Mutations in a minibinder against a Cytophagales four helix bundle protein

Target sequence: MATITEITDLKTWRLARELNQDVFKVILSNESIKDFALKDQINRSCGSVMDNIAEGFGRGGNKEFINFLGFSLGSLSEVESQLFRAIDRDYISNKDYELISDKVKNLRPMIISFSNYLRNSGFKGPKWKVEEPEGIYTKPKNQNPELKNQNLKPGTVNPHPKTLN

Starting binder: MEEMLKELKKLLEELLPPEEAEEMYEEVKKEMKEQYDKLQKNPGVSPEVAEEAFQVAFFYFMRRLREYFRKQ

A model of the two together, with the target as the first chain:
Amino acid sequence: MATITEITDLKTWRLARELNQDVFKVILSNESIKDFALKDQINRSCGSVMDNIAEGFGRGGNKEFINFLGFSLGSLSEVESQLFRAIDRDYISNKDYELISDKVKNLRPMIISFSNYLRNSGFKGPKWKVEEPEGIYTKPKNQNPELKNQNLKPGTVNPHPKTLN
Amino acid sequence: MEEMLKELKKLLEELLPPEEAEEMYEEVKKEMKEQYDKLQKNPGVSPEVAEEAFQVAFFYFMRRLREYFRKQ
């Protein structure tokens, strides 16, 4: 069946998973890289890309999913910045940088397009327009995201909504 | 689309009397075709991502449908 019922059915989530695998293989498992602060940061950011897609899907509504896809995009930008730090410090080769950067480049437009399609699609059902679920849509306000908070476990994420209007 | 329409029909027949099920099926089917046509005309970066988003929206709608009738 070509229907989506689980996060593993999402190509966007699967590509985020592959990004995490590459970062682990190239950076996190490389014991010659002693910059543990950077390793911790990129591990959290990569995990957040993947986990925000999963959490958004699990929330059960287009508007909530769109919000969490936005958080994934932010985390993806963090990964991109951290890859520049890794290559500038000679932790990774140009070849390995391009491998991971190519996945970032592929994933970003995929997340953006997915978010746009969700925003522009939805089945309201003619008889239920006035009974749409409450709390599906929240207006994110510009709140200062949590400042640096050390979380060494992949996939542990507590994002706050950002300003979007 | 055909498989999603089969799932929709099956669910509505489980939840509603036959005449109401048929009426709602045709209304939702029409909405689904309209939404699908919109996505096909503006696929953005990838038709595959557009199809994926449509399927997610359908999945959420089916869940809302089940929840609505469970509360009734």

All structures and binding effects described here are computed predictions, not measurements.

1. V49I, E52D, F58D and Y68F all lie in binder helix 3. V49 touches target M110, S113 and F114; E52 contacts target I4, L10, K11 and F114; F58 and Y68 meet target F123 and W128, respectively. The variant is a poorer predicted binder, with no reliable pose. Shortening E52 or putting charge beside the target's F123 ring could be responsible.

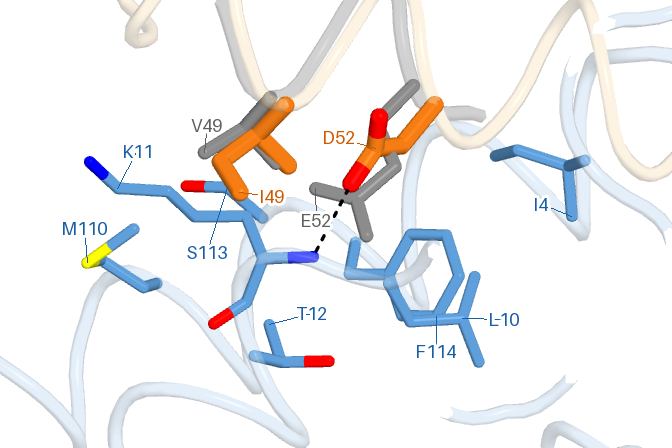
E52D and V49I near target K11, M110 and F114, with old side chains gray, new ones orange and target residues blue. In every panel, a dashed line is a polar contact in that particular model; the text follows the consensus of the predictions, so the two can differ.

2. V49Y, A53D and R63Q also alter helix 3. Like V49, A53 faces target F114, and it touches Y117 and L118 too; R63 hydrogen-bonds to the target G60 backbone. This is a far poorer predicted binder, and its placement is uncertain. Burying aspartate among hydrophobic side chains is a plausible cause, though not isolated.

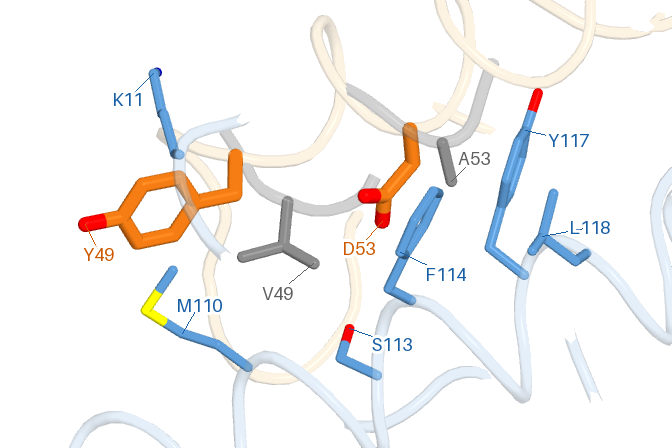
A53D and V49Y near target F114, Y117 and L118.

3. S46E changes a loop serine that grazes target Y117. Predicted binding is about the same, so serine stays. The glutamate only brushes target M110 and Y117, apparently adding little.

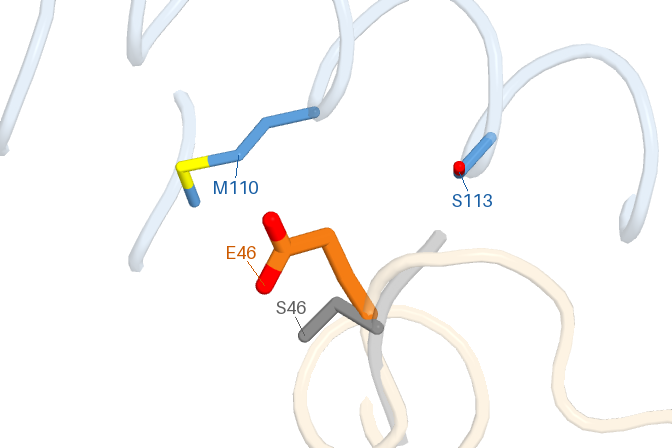
S46E near target M110 and S113, with the old binder overlaid on the new pose.

4. E27V, E31T and N42I in helix 2 accompany Y68R. E31 touches target F123 and hydrogen-bonds to the K124 and G125 backbone. E27 and N42 barely reach the target, and Y68 contacts target W128. The result is a comparable predicted binder and is not kept. The hydrogen bonds and W128 contact disappear, perhaps offset by I42 settling against target Y117 and N120.

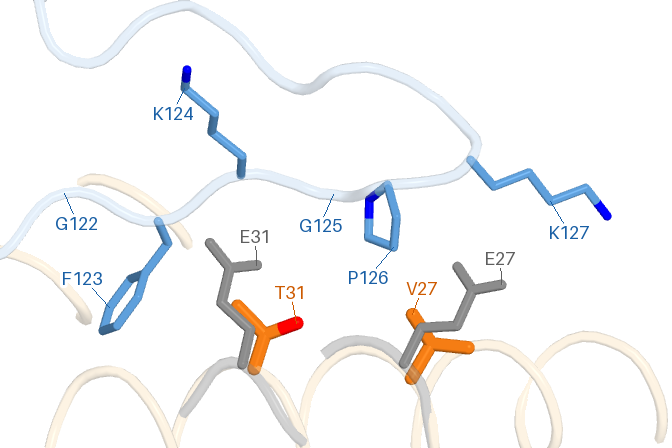
E31T and E27V beside the target loop from G122 to K127.

5. M24V and K33Y in helix 2 join A57S in helix 3. M24 touches target W128, A57 touches target F123, and K33 has no lasting contact. A better predicted binder results, becoming the best design so far. V24 keeps its partner and Y33 finds none. S57 adds hydrogen bonds to target N62 and S121, making its small hydroxyl group the likeliest contributor.

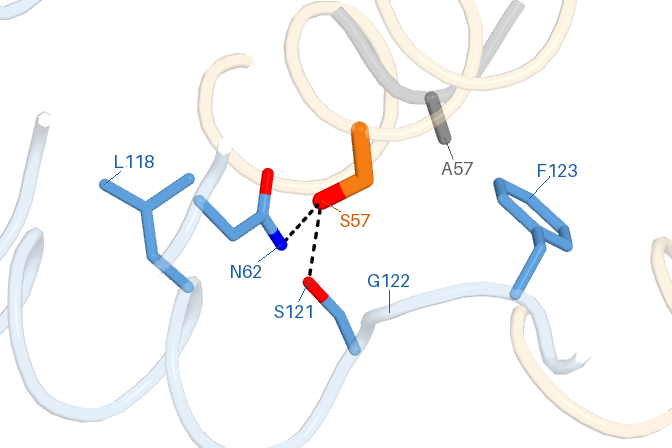
A57S among target N62, S121 and F123.

6. V49L replaces a valine now resting on target S113, F114 and Y117. The variant is a better predicted binder and is carried forward. L49 contacts target M110, F114 and Y117, suggesting that its longer branch fits this hydrophobic patch better.

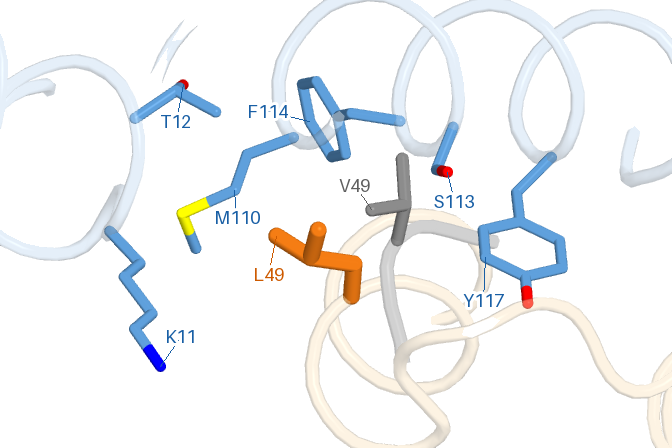
V49L beside target M110, F114 and Y117.

7. E27Q, V45A and L49H replace two residues with marginal contacts, E27 and the loop's V45, plus the leucine on the M110 patch of the target. This one is a poorer predicted binder. Q27 gains target P126, A45 gains target Y117, and H49 keeps leucine's partners. Contacts alone do not explain the decline, though polar histidine may suit the patch less.

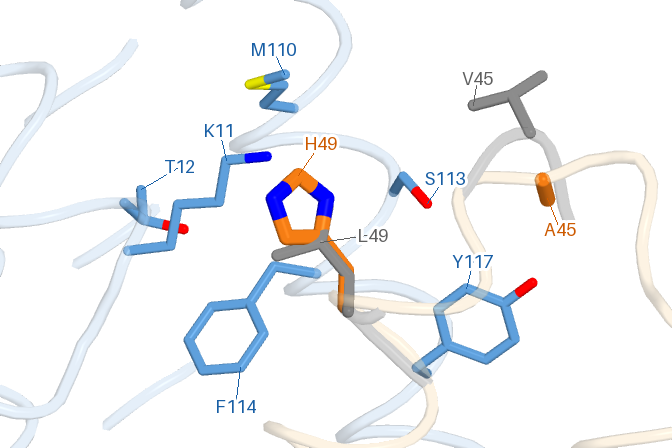
L49H and V45A near target M110, S113 and Y117.

8. E23R, P43A, S46E and F61L span helix 2, the loop and helix 3. E23 has no steady partner, P43 and S46 skim target Y117, and F61 touches target F123 and G125. Together they give a better predicted binder, and all are kept. In a shifted pose, the A43 backbone hydrogen-bonds to target Y117, E46 leans on that ring, L61 retains target F123, and R23 remains free. Removing proline may help the loop settle, but no mutation is isolated.

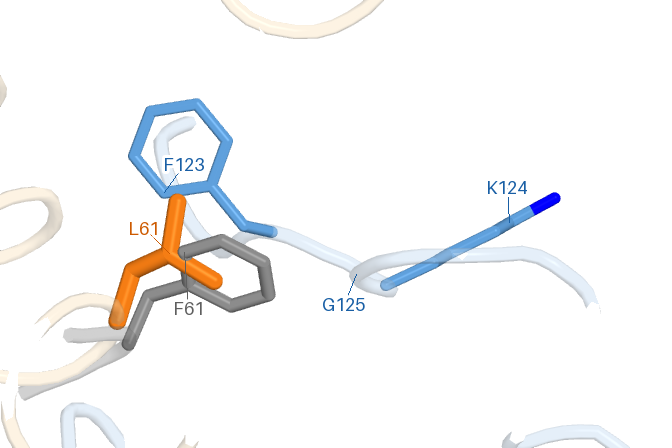
F61L beside target F123, K124 and G125.

9. E31V, E52L, Q55L and F69Y come next. E31 and E52 hydrogen-bond to the target backbone, at K124/G125 and K11 respectively. Q55 in helix 3 touches target I4, while F69 has no steady partner. The variant is a much poorer predicted binder, without a dependable pose. Valine and leucine side chains cannot make those bonds; since variant 4 tolerates losing E31, suspicion leans toward E52L.

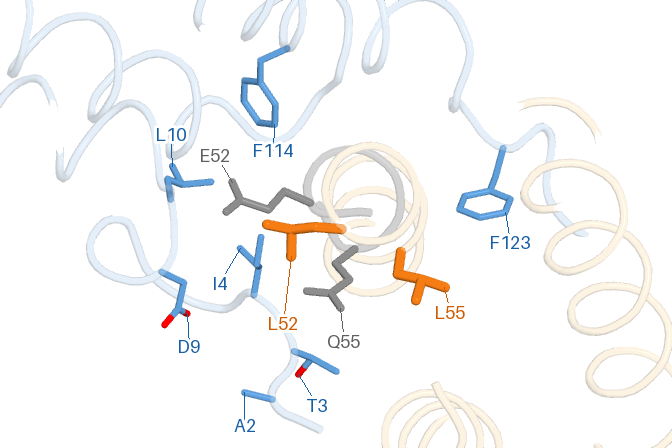
E52L and Q55L near target I4 and L10, with the variant overlaid on the earlier pose.

10. E46F replaces the loop glutamate lying against target Y117. It yields a better predicted binder, now the best design so far. The pose shifts and F46 covers target P109, M110 and S113, although binder E48 loses its salt bridge to target K11. The ring probably buries nonpolar surface that serine and glutamate cannot.

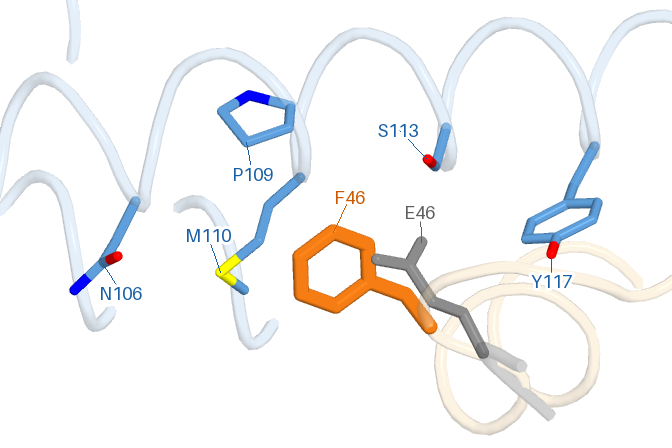
E46F beside target P109, M110 and S113.

11. E67A removes a helix 3 charge with no regular target contact. The variant is neither a better nor a poorer predicted binder, and E67 stays. Alanine makes no lasting contact either, consistent with a position outside the interface.

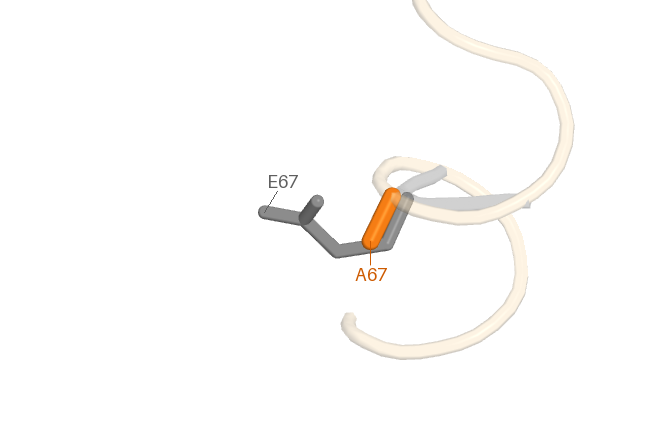
E67A, with no target residue near enough to draw.

12. Q35I in helix 2 comes with Q55E and L65I in helix 3. Q35 touches target F123 and hydrogen-bonds to the G122 backbone; Q55 touches target I4 and bonds to the A2 backbone; L65 meets target P126. The combination is a better predicted binder and is adopted. I35 rests on target S121 and F123, E55 keeps I4, and I65 reaches W128. Binder R23 now bonds to the target K127 and W128 backbone. A closer fit along this target loop may outweigh the lost hydrogen bonds.

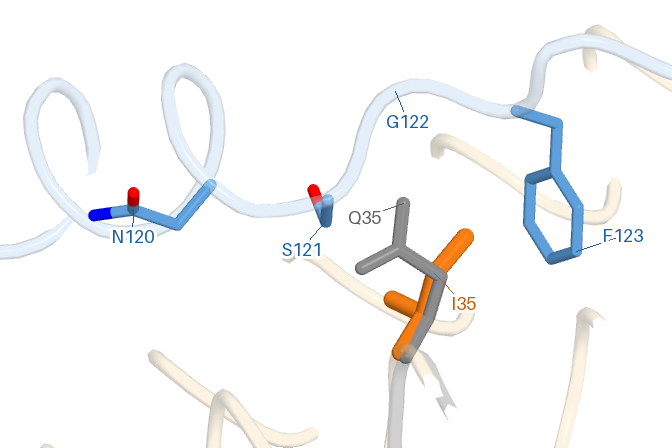
Q35I near target S121 and F123, with the old binder overlaid on the new pose.

13. E7V, E31R and F69R alter one residue per helix. E7 grazes target A2 and T3, E31 holds the target K124/G125 backbone, and F69 now touches target W128. This makes a poorer predicted binder. None of the replacements keeps steady contact, the pose moves, and binder R23 loses its hydrogen bonds. Arginine cannot replace glutamate as an acceptor and may be repelled by the target loop's lysines.

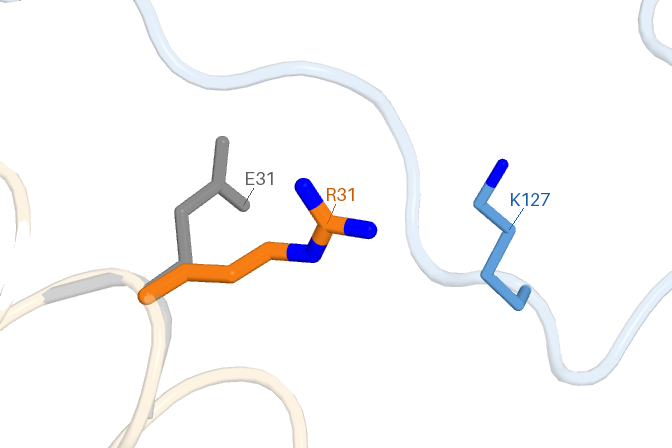
E31R with target K127, the old binder overlaid on the new pose.

14. E20D, R23G and L39F all sit in helix 2. E20 barely reaches the target, R23 bonds to the target K127/W128 backbone, and L39 touches target Y117, N120 and S121. The outcome is a far poorer predicted binder. D20 and G23 lack steady contacts, and F39 loses target Y117. Besides removing hydrogen bonds, glycine may destabilize the helix.

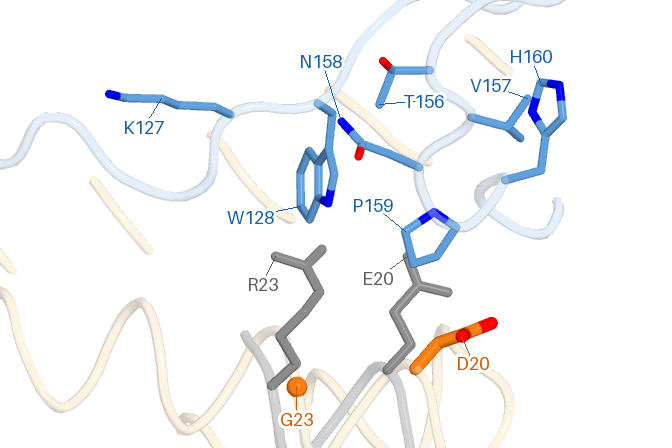
E20D and R23G near target K127, W128 and H160.

15. E3Q, L39M, V56L and S57T are combined. E3 in helix 1 touches target M1, and L39 lies on target Y117, N120 and S121. V56 in helix 3 nestles among target I4, F57, F65 and L118, while S57 bonds to target N62 and S121. Here too the variant is a much poorer predicted binder. The pose shifts, Q3 loosens and M39 disengages; L56 loses target L118, and T57 no longer bonds to target S121. Extra bulk at 56 and 57 may push the helix out of place.

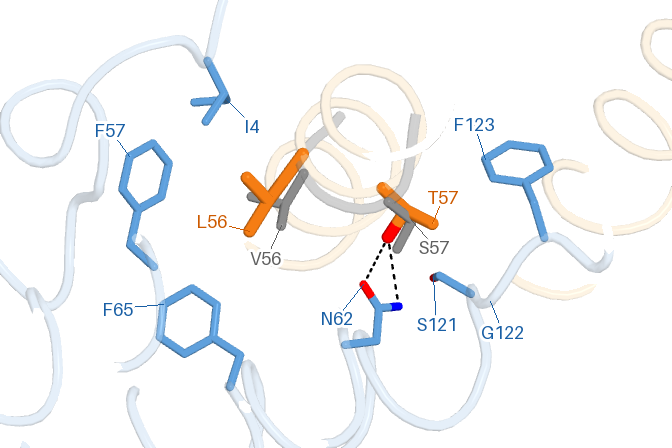
S57T and V56L among target F57, N62, F65 and S121.

16. E51D, F58L and R63S fall in helix 3. E51 has no steady partner, F58 touches target T3, and R63 skims target G58 and G60. The variant is a similar predicted binder and is set aside. With a shift in pose, L58 meets target F123, while D51 and S63 stay free. These positions appear peripheral.

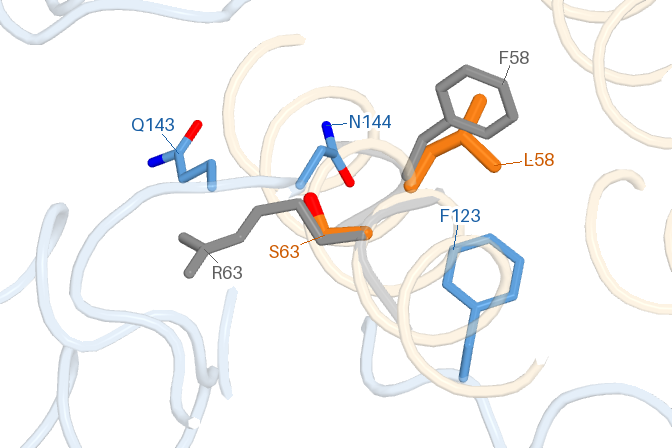
F58L and R63S with target F123, Q143 and N144, the old binder overlaid on the new pose.

17. A53F enlarges the alanine facing target F114, Y117 and L118. This single mutation gives a far poorer predicted binder. F53 touches target S113, F114 and Y117, but the pose shifts, and binder I35 and L39 lose target S121. The ring probably needs more room than the site offers.

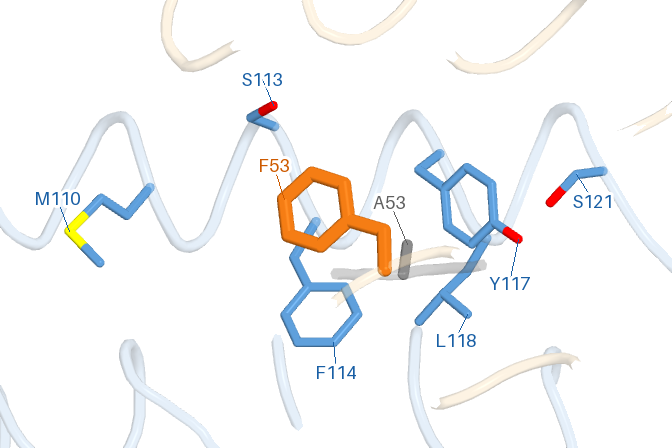
A53F among target F114, Y117 and L118.

Variant 12 is the best overall and a far better predicted binder than the start, with a confidently modelled interface. It carries E23R, M24V, K33Y, Q35I, P43A, S46F, V49L, Q55E, A57S, F61L and L65I.

Final binder: MEEMLKELKKLLEELLPPEEAERVYEEVKKEMYEIYDKLQKNAGVFPELAEEAFEVSFFYLMRRIREYFRKQ

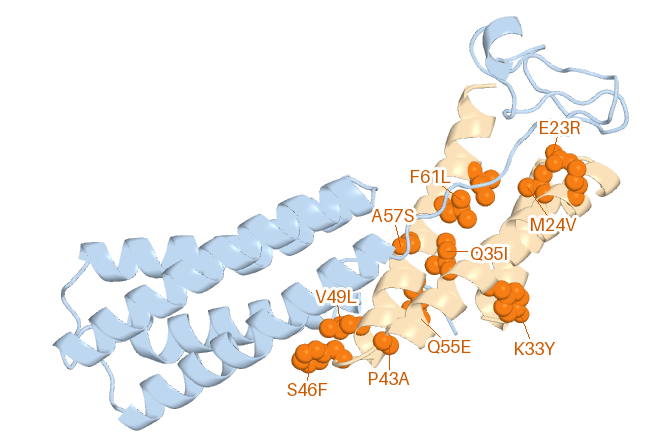
The final complex, with the target pale blue, the binder pale orange and side chains that differ from the start as orange spheres.

The predictions favor hydrophobic cover for the target helix from P109 to L118: phenylalanine at binder position 46, leucine at 49 and a small alanine at 53. Single mutations support these three choices. Less directly, they favor leucine at 39, a compact valine at 56, and serine at 57 to bond with target N62 and S121. Binder Y60, never varied, also contacts target F57, N62 and F65.

Along the target loop from S121 to W128, the favored design uses nonpolar side chains at 24, 35, 61 and 65, with R23, E31 and R64 bonding to the backbone. Binder E52 pairs with target K11, whereas positions 51, 63 and 67 appear tolerant. The clearest thing to avoid is bulk at 53. Combined mutations also caution against charge at 53, larger residues at 56 and 57, glycine at 23, arginine at 31, and replacing L39 or E52.